# Side-chain replacements in a minibinder against a Paenibacillus glycerophosphodiester phosphodiesterase family protein

Target sequence: MTKQPLLVIAHRGAKGEAPENTMAAFRLGLEQGCDAIELDIHLSKDGEIVVIHDDTMHRTTDISGKVNELTLAELKQADAGRWFHEKYAGERVPLLEEVFDLVPANIMINVEVKYSYGRKLESALVELMRRKNRIHNVVVSSFDHKVFAVSEAS

Starting binder: QIYTIEEAKEIAKNFGFKLDSKMKITPSIVDFEDKKGNKIRFLVIPYKKEDNSEPRALLIPIEVQ

Modelled complex:
């Protein structure tokens, strides 16, 4: 009887026990022995890749506004942890680069892209993957069906 | 070369993604490049999560240039 093991994935980090898409959630997922991390990215106004699920700030931080309309400096002023629990007060919206620096090279990272920003996000992502030596352990999920051909194979 | 086509398909399976046979998918290749023209080549695998069946694309790096 043979079963293929599935990866244990820390979805937005250990989001049941720490605020989603924060360094605290990713550290906890790693401490708990995850095989992979899944996270969500957007682009700041000034072109930085930030880790957050919604394209707006208000559900998971103490400020409002669209992520793409805020600079990194403005985004980093937000508290991204207190909404989940007071002990996480002071957590920040991460840069993707900070997550790459945290996660060991043997841990796969599934990066989800919901909005392309005219391919600016993908261009910044591949630059970062190359610069940080993450090409081997990053896979990308995208809702942009233009990146694939679907054809009837008969 | 980073991953072979067969290795890339295995990575997709290990994430628990279901390849939608109803779509009769032909895997495709896409290159994304930075501002300097450096490229990463990806295998593109359409898939569905079990919960709502909306298709997504999984991009797995297979080559750098």
């Amino acid at each position: 009887m043979t079963k293929q093991p599935l990866l244990v994935i820390a979805h937005r980090g250990a989001k049941g026990e720490a605020p989603e898409n924060t360094m605290a959630a990713f550290r906890l997922g790693l401490e708990q022995g995850c095989d992979a991390i899944e996270l969500d990215i957007h682009l700041s106004k000034d072109g930085e890749i930030v880790v957050i699920h919604d394209d707006t700030m208000h559900r998971t931080t103490d400020i409002s506004g669209k992520v793409n309309e805020l600079t990194l400096a403005e985004l980093k002023q937000a508290d991204a942890g207190r909404w989940f629990h007071e002990k996480y007060a002071g957590e920040r919206v991460p840069l993707l680069e900070e997550v790459f620096d945290l996660v060991p090279a043997n841990i796969m990272i599934n990066v989800e892209v919901k909005y392309s920003y005219g391919r600016k996000l993908e261009s910044a992502l591949v630059e970062l993957m190359r610069r940080k030596n993450r090409i081997h352990n990053v896979v990308v999920s995208s809702f942009d069906h233009k990146v694939f051909a679907v054809s009837e194979a008969s | 070369q980073i991953y072979t086509i067969e290795e890339a398909k295995e990575i997709a399976k290990n994430f628990g993604f279901k390849l939608d046979s109803k779509m009769k998918i032909t895997p495709s290749i896409v290159d994304f490049e930075d501002k300097k023209g450096n490229k990463i080549r990806f295998l593109v695998i359409p898939y569905k999560k079990e919960d709502n069946s909306e298709p997504r694309a999984l991009l797995i790096p297979i080559e750098v240039q």

All structures here are computed models of the target with its binder, and every binding outcome is a prediction drawn from them rather than a measurement.

## Ile11→Leu, Lys24→Arg, Asp34→Ser and Val64→Ile

In the starting binder, the initial working design, helical Ile11 grazes target Met108 and Val139. On the strands, Asp34 rests against target Glu127, Val64 meets target Ile135, and Lys24 has no lasting partner.

With these replacements, predicted affinity is lower. Leu11 sits more snugly and Ser34 hydrogen-bonds to target Glu127, but Ile64 leaves target Ile135 and binder Phe42 loses target Met129. The lost hydrophobic contacts may outweigh the gains.

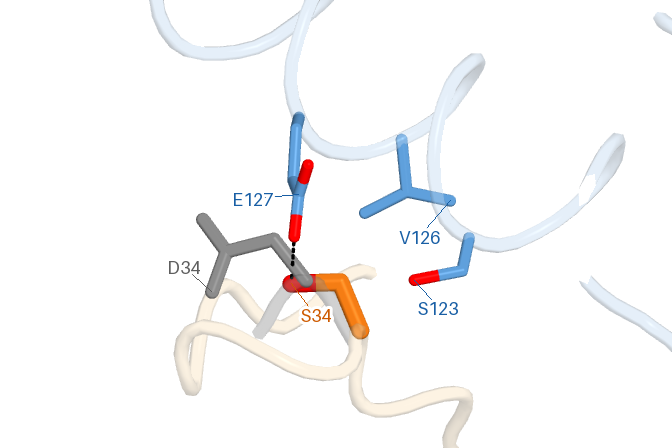
Asp34→Ser beside target Ser123, Val126 and Glu127, with the old side chain gray, the new one orange and target residues blue. Throughout, dashed lines are the polar contacts of just the one model drawn; the discussion ignores those that don't recur across predictions.

## Val44→Arg, Arg56→Ala, Leu59→Met and Val64→Ile

Val44, on the binder's second strand, contacts target Val147 and Phe148. On the third, Arg56 forms a salt bridge with target Glu112 and touches Phe143, Leu59 pairs its backbone with target Val140, and Val64 meets target Ile135.

The variant comes out far behind in the prediction, with no reliable binding arrangement. Placing charged Arg44 against a hydrophobic patch is one plausible cause.

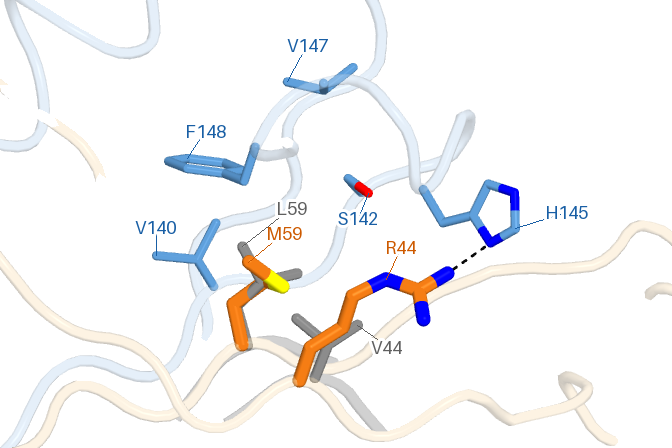
Leu59→Met and Val44→Arg near target Val140, Val147 and Phe148.

## Tyr3→Gly, Met23→Lys, Glu33→Asp and Phe42→Asn

Tyr3, in the binder's opening loop, lies against target His136 and hydrogen-bonds to its backbone. Glu33 bonds through its own backbone to target Ser123, Phe42 covers target Val126 and Met129, and Met23 makes no steady contact.

Predicted affinity is much lower, and the binder cannot be placed with confidence. Removing the aromatic rings may cost interface packing or destabilize the binder itself.

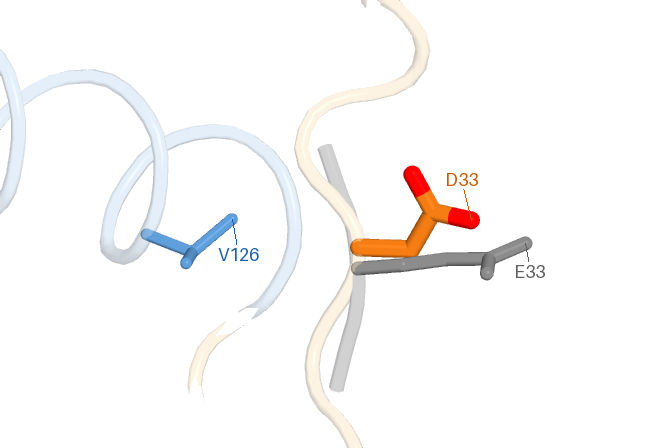
Glu33→Asp near target Val126.

## Ile2→Leu, Phe17→Lys and Leu59→Gln

The binder's loop residue Ile2 touches target Ile135 and His136, while Phe17 brushes target Asn110 and Ser141. Leu59 provides the backbone pairing with target Val140.

This combination falls far behind in the prediction. Gln59 keeps the pairing and adds hydrogen bonds to target Ser142 and the Phe148 backbone. However, the binder shifts, Lys17 finds no partner, and binder Asn14 loses its backbone bond to target Leu7. The new bonds may not repay the cost of burying a polar amide beside target Val140 and Phe148.

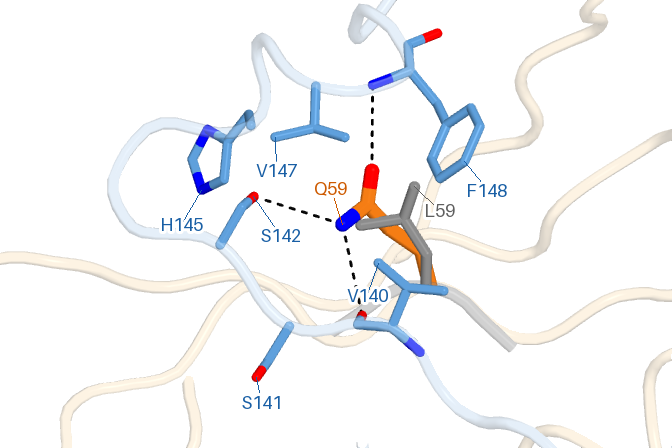
Leu59→Gln among target Val140, Ser142 and Phe148.

## Met23→Glu, Ser28→Tyr, Pro46→Ile and Leu58→Met

Binder Met23 and Pro46 have no persistent target contacts. Ser28, on the first strand, skims target Val147, and Leu58, on the third, rests on target Val139.

The prediction puts this variant behind the working design. Ile46 reaches target His145, but Met58 only grazes target Val139 and Val140, and in the shifted complex binder Tyr3 releases target His136. Flexible methionine may fit the target strand less well than leucine.

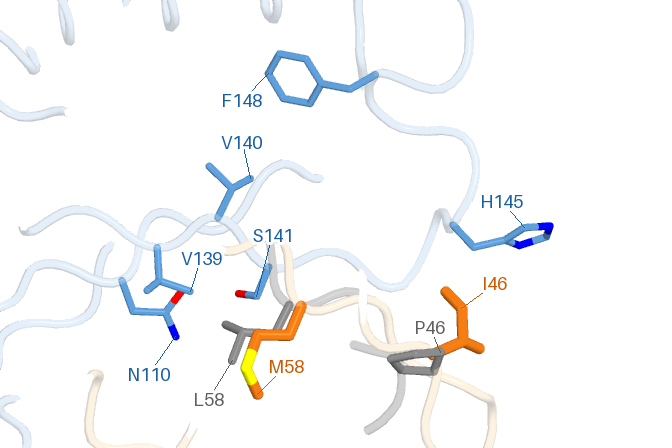
Leu58→Met and Pro46→Ile near target Val139, Val140 and His145.

## Lys24→Leu, Glu33→Ile, Tyr47→Leu and Val64→Asp

Among these binder strand residues, Glu33 makes a backbone bond to target Ser123, Tyr47 hydrogen-bonds to target Ser141, and Val64 contacts target Ile135. Lys24 has no regular partner.

The result is much lower predicted affinity and no dependable model of the complex. Leucine cannot reproduce the tyrosine hydroxyl's bond, and aspartate brings charge to a hydrophobic contact. Either could contribute.

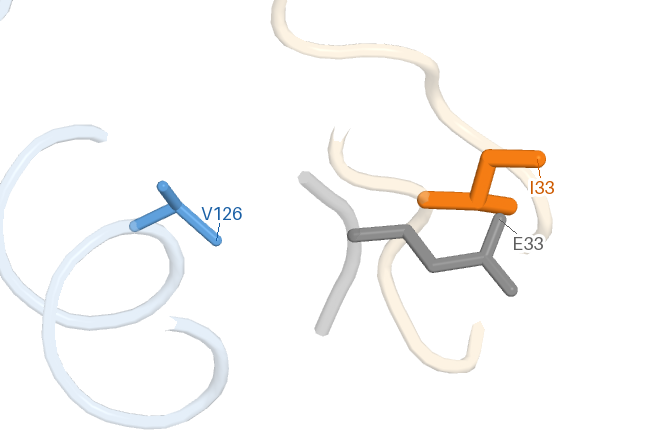
Glu33→Ile near target Val126, with the variant laid onto the working design's pose.

## Lys24→Ser, Val44→Ile, Pro55→Val and Arg56→Tyr

Binder Val44 sits against target Val147 and Phe148, while Lys24 stays clear. Loop residue Pro55 brushes target Phe143, which Arg56 also contacts while pairing with target Glu112.

In the prediction, the variant ends up far behind. Tyr56 retains target Phe143 without the salt bridge, Ile44 only skims target Phe148 and Val150, and binder Tyr47 loses its bond to target Ser141. Looser packing at position 44 may matter, though the contacts do not clearly explain so large a drop.

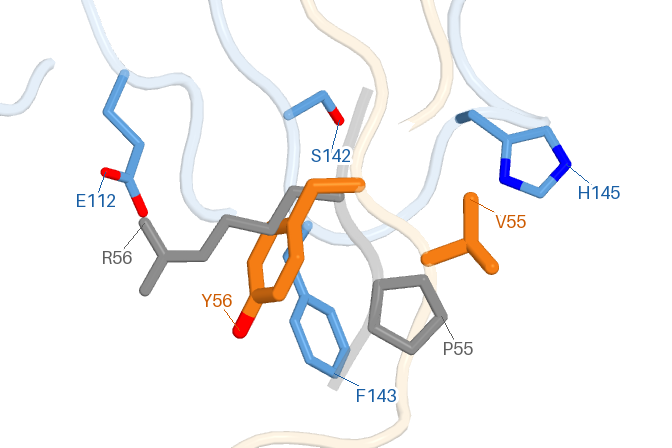
Arg56→Tyr and Pro55→Val near target Glu112, Phe143 and His145.

## Asp34→Asn, Phe42→Trp and Leu58→Thr

On the binder's strands, Asp34 touches target Glu127, Phe42 covers target Val126 and Met129, and Leu58 meets target Val139.

Predicted affinity comes out lower. Asn34 hydrogen-bonds to target Ser123, and Trp42 trades target Val126 for Val140 and Phe148. Thr58 makes only glancing contact, while binder Phe15 also loses target Val139. Poorer coverage of that valine is a possible reason.

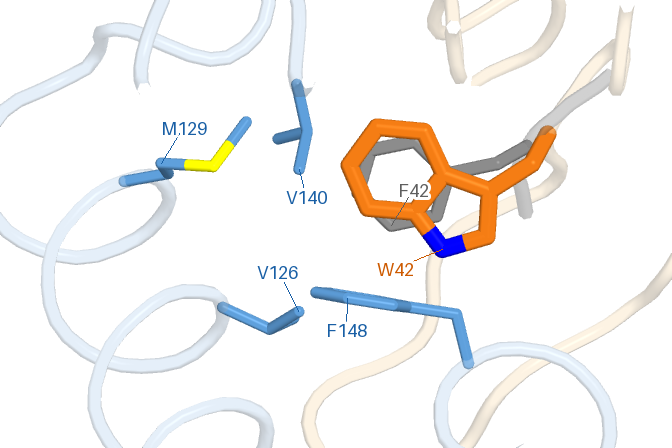
Phe42→Trp among target Val126, Met129, Val140 and Phe148.

## Tyr3→Ile, Phe32→Leu, Ser53→Thr and Arg56→Ile

Binder Tyr3 engages target His136, and Phe32, on the first strand, spans target Glu122, Val126 and Val147. Arg56 contacts target Glu112 and Phe143, while loop residue Ser53 has no steady partner.

Predicted affinity is essentially unchanged, and the working design stays. Ile3 just brushes target His136, Leu32 keeps only target Glu122, and Ile56 keeps target Phe143. New bonds from the backbones of binder Lys35 and Lys39 to target Ser123 and Arg130 may compensate. The salt bridge appears dispensable.

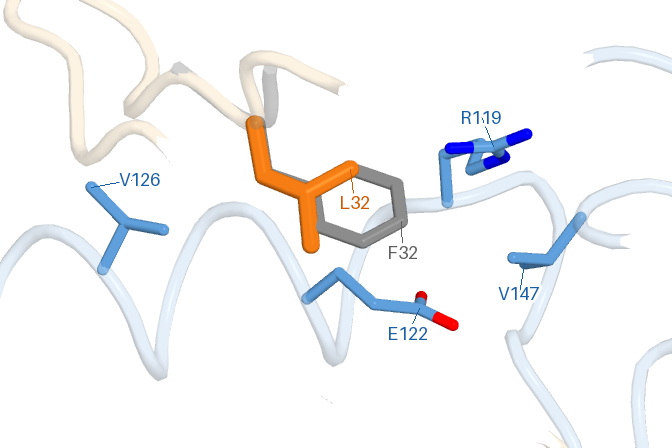
Phe32→Leu near target Glu122, Val126 and Val147.

## Ile11→Phe, Phe32→Trp, Ile40→Ser and Val64→Leu

Binder Ile11 lightly touches target Met108 and Val139, and Phe32 lies across target Glu122, Val126 and Val147. Ile40, on the second strand, fits against target Val126, Met129 and Ile135, the last shared with Val64.

The prediction leaves this variant far behind, without a trustworthy placement. Small, polar Ser40 would leave a hydrophobic patch poorly covered, and the larger rings at 11 and 32 could crowd their neighbors.

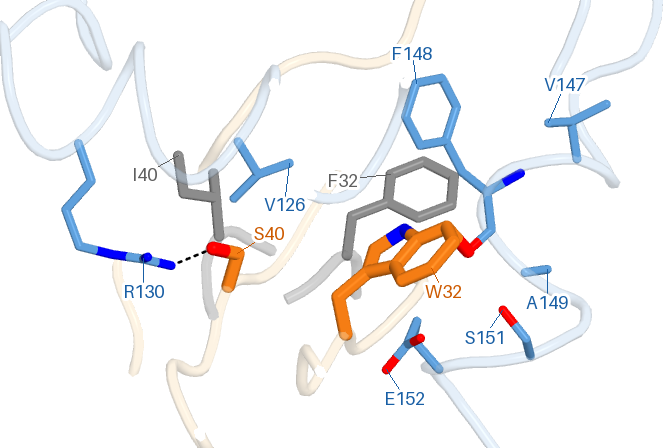
Phe32→Trp and Ile40→Ser near target Val126, Arg130, Val147 and Phe148.

## Ile2→Gly, Phe15→Lys, Ala57→Gln and Pro61→His

Phe15, on the binder's helix, nestles among target Leu7, Ile9, Ala36, Met108, Asn110 and Val139. Ala57 pairs its backbone with target Ser142 and touches Phe148. Ile2 and Pro61 both meet target Ile135, and Ile2 also reaches target His136.

Much lower affinity is predicted, and no convincing complex emerges. Burying charged Lys15 in a largely hydrophobic pocket is a likely liability, although it is not tested alone.

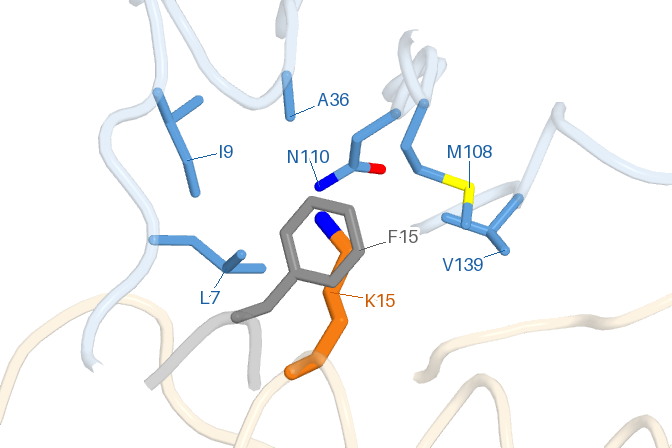
Phe15→Lys among target Leu7, Ile9, Met108 and Val139.

## Ser28→Tyr, Val30→Phe and Ala57→Tyr

On the binder's first strand, Ser28 grazes target Val147 and Val30 makes no lasting contact. Ala57 lies against target Phe148 and bonds backbone to backbone with target Ser142.

The aromatic replacements come out behind in the prediction. Phe30 reaches target Phe148 and Ala149, and Tyr57 keeps its backbone bond while lying along target Phe143, Asp144 and His145. Binder residues 32 to 34, however, lose contacts with target Glu122, Ser123 and Glu127, suggesting that the added bulk pries them from that helix.

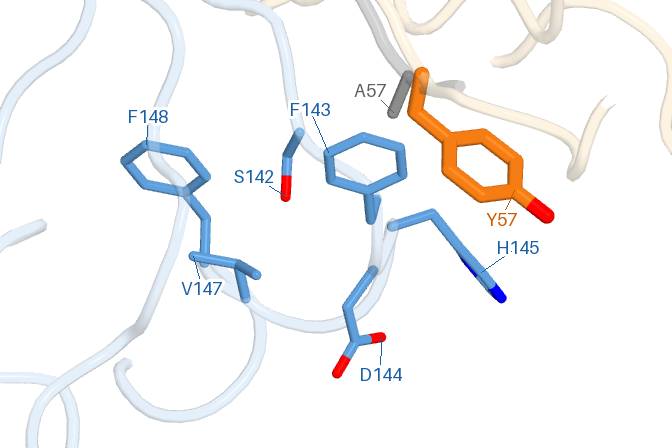
Ala57→Tyr beside target Ser142, Phe143, Asp144 and His145.

## Phe15→Tyr, Gly16→Arg, Ser28→Asn and Arg56→Phe

Binder Phe15 fills the pocket around target Leu7, Met108 and Val139, and the adjoining Gly16 skims target Leu6. Ser28 brushes target Val147, while Arg56 engages target Glu112 and Phe143.

Here predicted affinity is far lower, and the binder's position is uncertain. The pocket may reject even tyrosine's hydroxyl, or the loop after the helix may need glycine's flexibility.

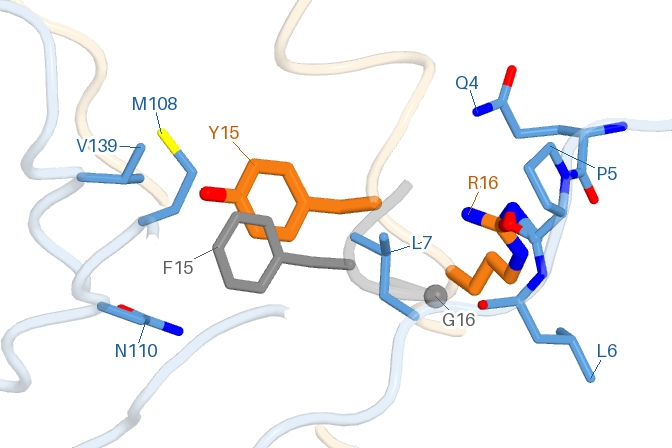
Phe15→Tyr and Gly16→Arg near target Leu6, Leu7, Met108 and Val139.

## Lys18→Glu, Phe32→Leu, Glu50→Asp and Leu59→Phe

The binder's loop residues Lys18 and Glu50 have no steady partners. Phe32 contacts target Glu122, Val126 and Val147, and Leu59 pairs with the backbone of target Val140.

This variant comes out ahead in the prediction and becomes the working design, carrying all four replacements forward. Phe59 preserves the pairing and lays its ring against target Val140 and Phe148. Leu32 touches target Glu122 and Phe148, while Glu18 and Asp50 stay clear. Since Leu32 also appeared in a neutral trial, fuller hydrophobic packing by Phe59 is the likeliest explanation, though no variant isolates it.

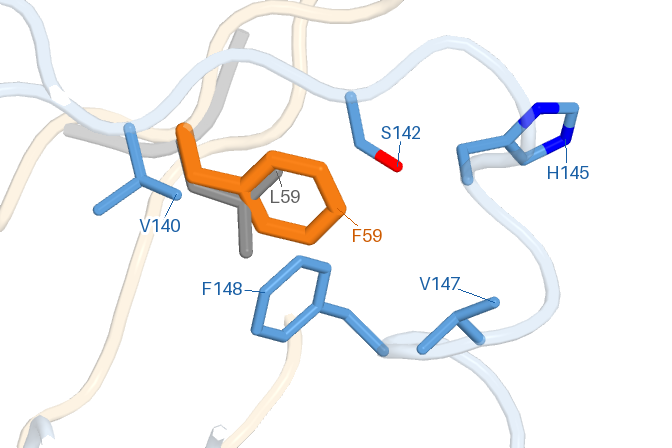
Leu59→Phe among target Val140, Val147 and Phe148.

## Pro46→Ile, Arg56→Gln and Glu63→Gly

In the new working design, strand residues Pro46 and Glu63 lack regular target contacts. Arg56 still pairs with target Glu112 and touches Phe143.

Predicted affinity is higher, and the working design takes on all three replacements. Ile46 meets target His145, Gln56 keeps target Phe143 without the salt bridge, and Gly63 has no partner. The binder shifts, loosening its opening loop but bringing Phe59 to target Val147 and Pro61 to target Val138. Closer seating of the third strand may explain the gain. Ile46 also appeared in a losing trial, so any benefit from it seems to depend on context.

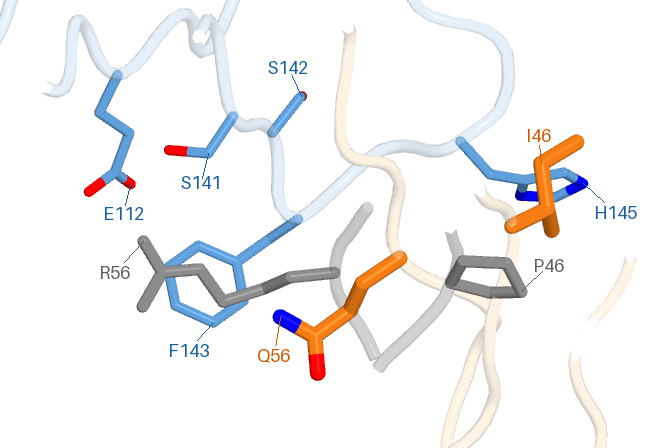
Arg56→Gln and Pro46→Ile near target Glu112, Phe143 and His145.

## Pro55→Tyr, Phe59→Asn and Ile60→Val

Binder Pro55 now rests against target His145 and bonds to it through its backbone. Phe59 pairs with target Val140 and covers Val140, Val147 and Phe148, while Ile60 contacts target Val139.

These replacements land far behind in the prediction. The binder shifts and Tyr55 loses target His145, though Val60 retains its contact. Asn59 adds hydrogen bonds to target Ser142 and the Val140 backbone but gives up target Val147. As with glutamine, polar bonds seem a poor substitute for hydrophobic bulk here.

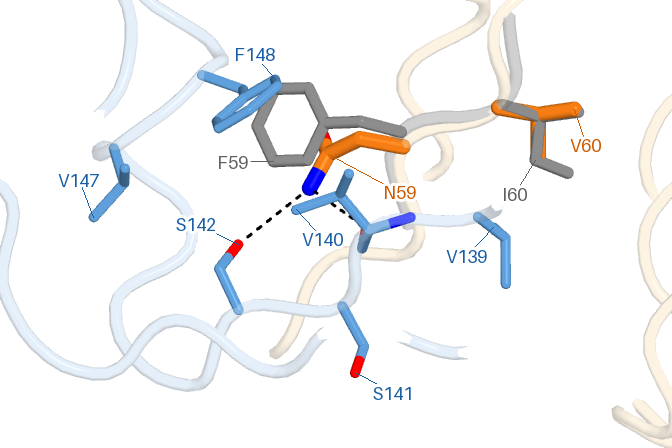
Phe59→Asn and Ile60→Val near target Val139, Val140, Ser142 and Phe148.

## Lys35→Gln, Ala57→Pro and Phe59→Leu

The backbone of binder loop residue Lys35 bonds to target Ser123. Ala57 pairs with target Ser142 and touches His145, and Phe59 spans target Val140, Val147 and Phe148.

The variant has much lower predicted affinity. Each position keeps its backbone bond, but Leu59 no longer reaches target Val147 and binder Ile46 loses target His145. The smaller side chain may underfill the site, and rigid Pro57 may distort the strand.

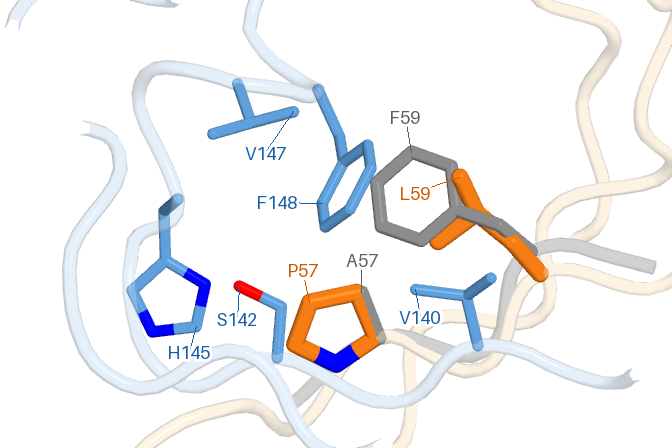
Phe59→Leu and Ala57→Pro near target Val140, Ser142, Val147 and Phe148.

## The resulting design and the target's preferences

The best design carries Lys18→Glu, Phe32→Leu, Pro46→Ile, Glu50→Asp, Arg56→Gln, Leu59→Phe and Glu63→Gly. It comes out far ahead of the start in the prediction, with a confidently modeled interface.

Final binder: QIYTIEEAKEIAKNFGFELDSKMKITPSIVDLEDKKGNKIRFLVIIYKKDDNSEPQALFIPIGVQ

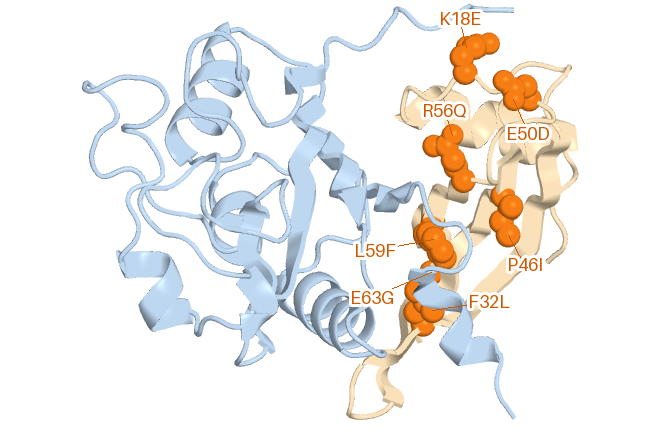
The whole final complex, with the target pale blue, the binder pale orange and side chains that differ from the start as orange spheres.

Because replacements were always combined, preferences at single positions remain inferences. The predictions favor a binder strand paired with the target's, through backbone bonds from positions 57 and 59 to target Ser142 and Val140. They favor small alanine at 57 and phenylalanine at 59, whose ring covers target Val140, Val147 and Phe148.

Hydrophobic side chains carry much of the surrounding interface. Binder Phe15, Leu58 and Ile60 gather around target Val139, Ile40 covers target Val126, Met129 and Ile135, and Pro61 and Val64 also meet target Ile135. At the edge, binder Pro55 and Ile46 contact target His145, while the backbones of Lys35 and Lys39 bond to target Ser123 and Arg130. Leucine suffices at binder position 32, and position 56 needs no positive charge.

The predictions disfavor combinations that put polar or charged groups at binder positions 15, 40, 44 or 59, or bulky residues or proline at 57. Extra hydrogen bonds are not predicted to make up for lost hydrophobic packing on this surface.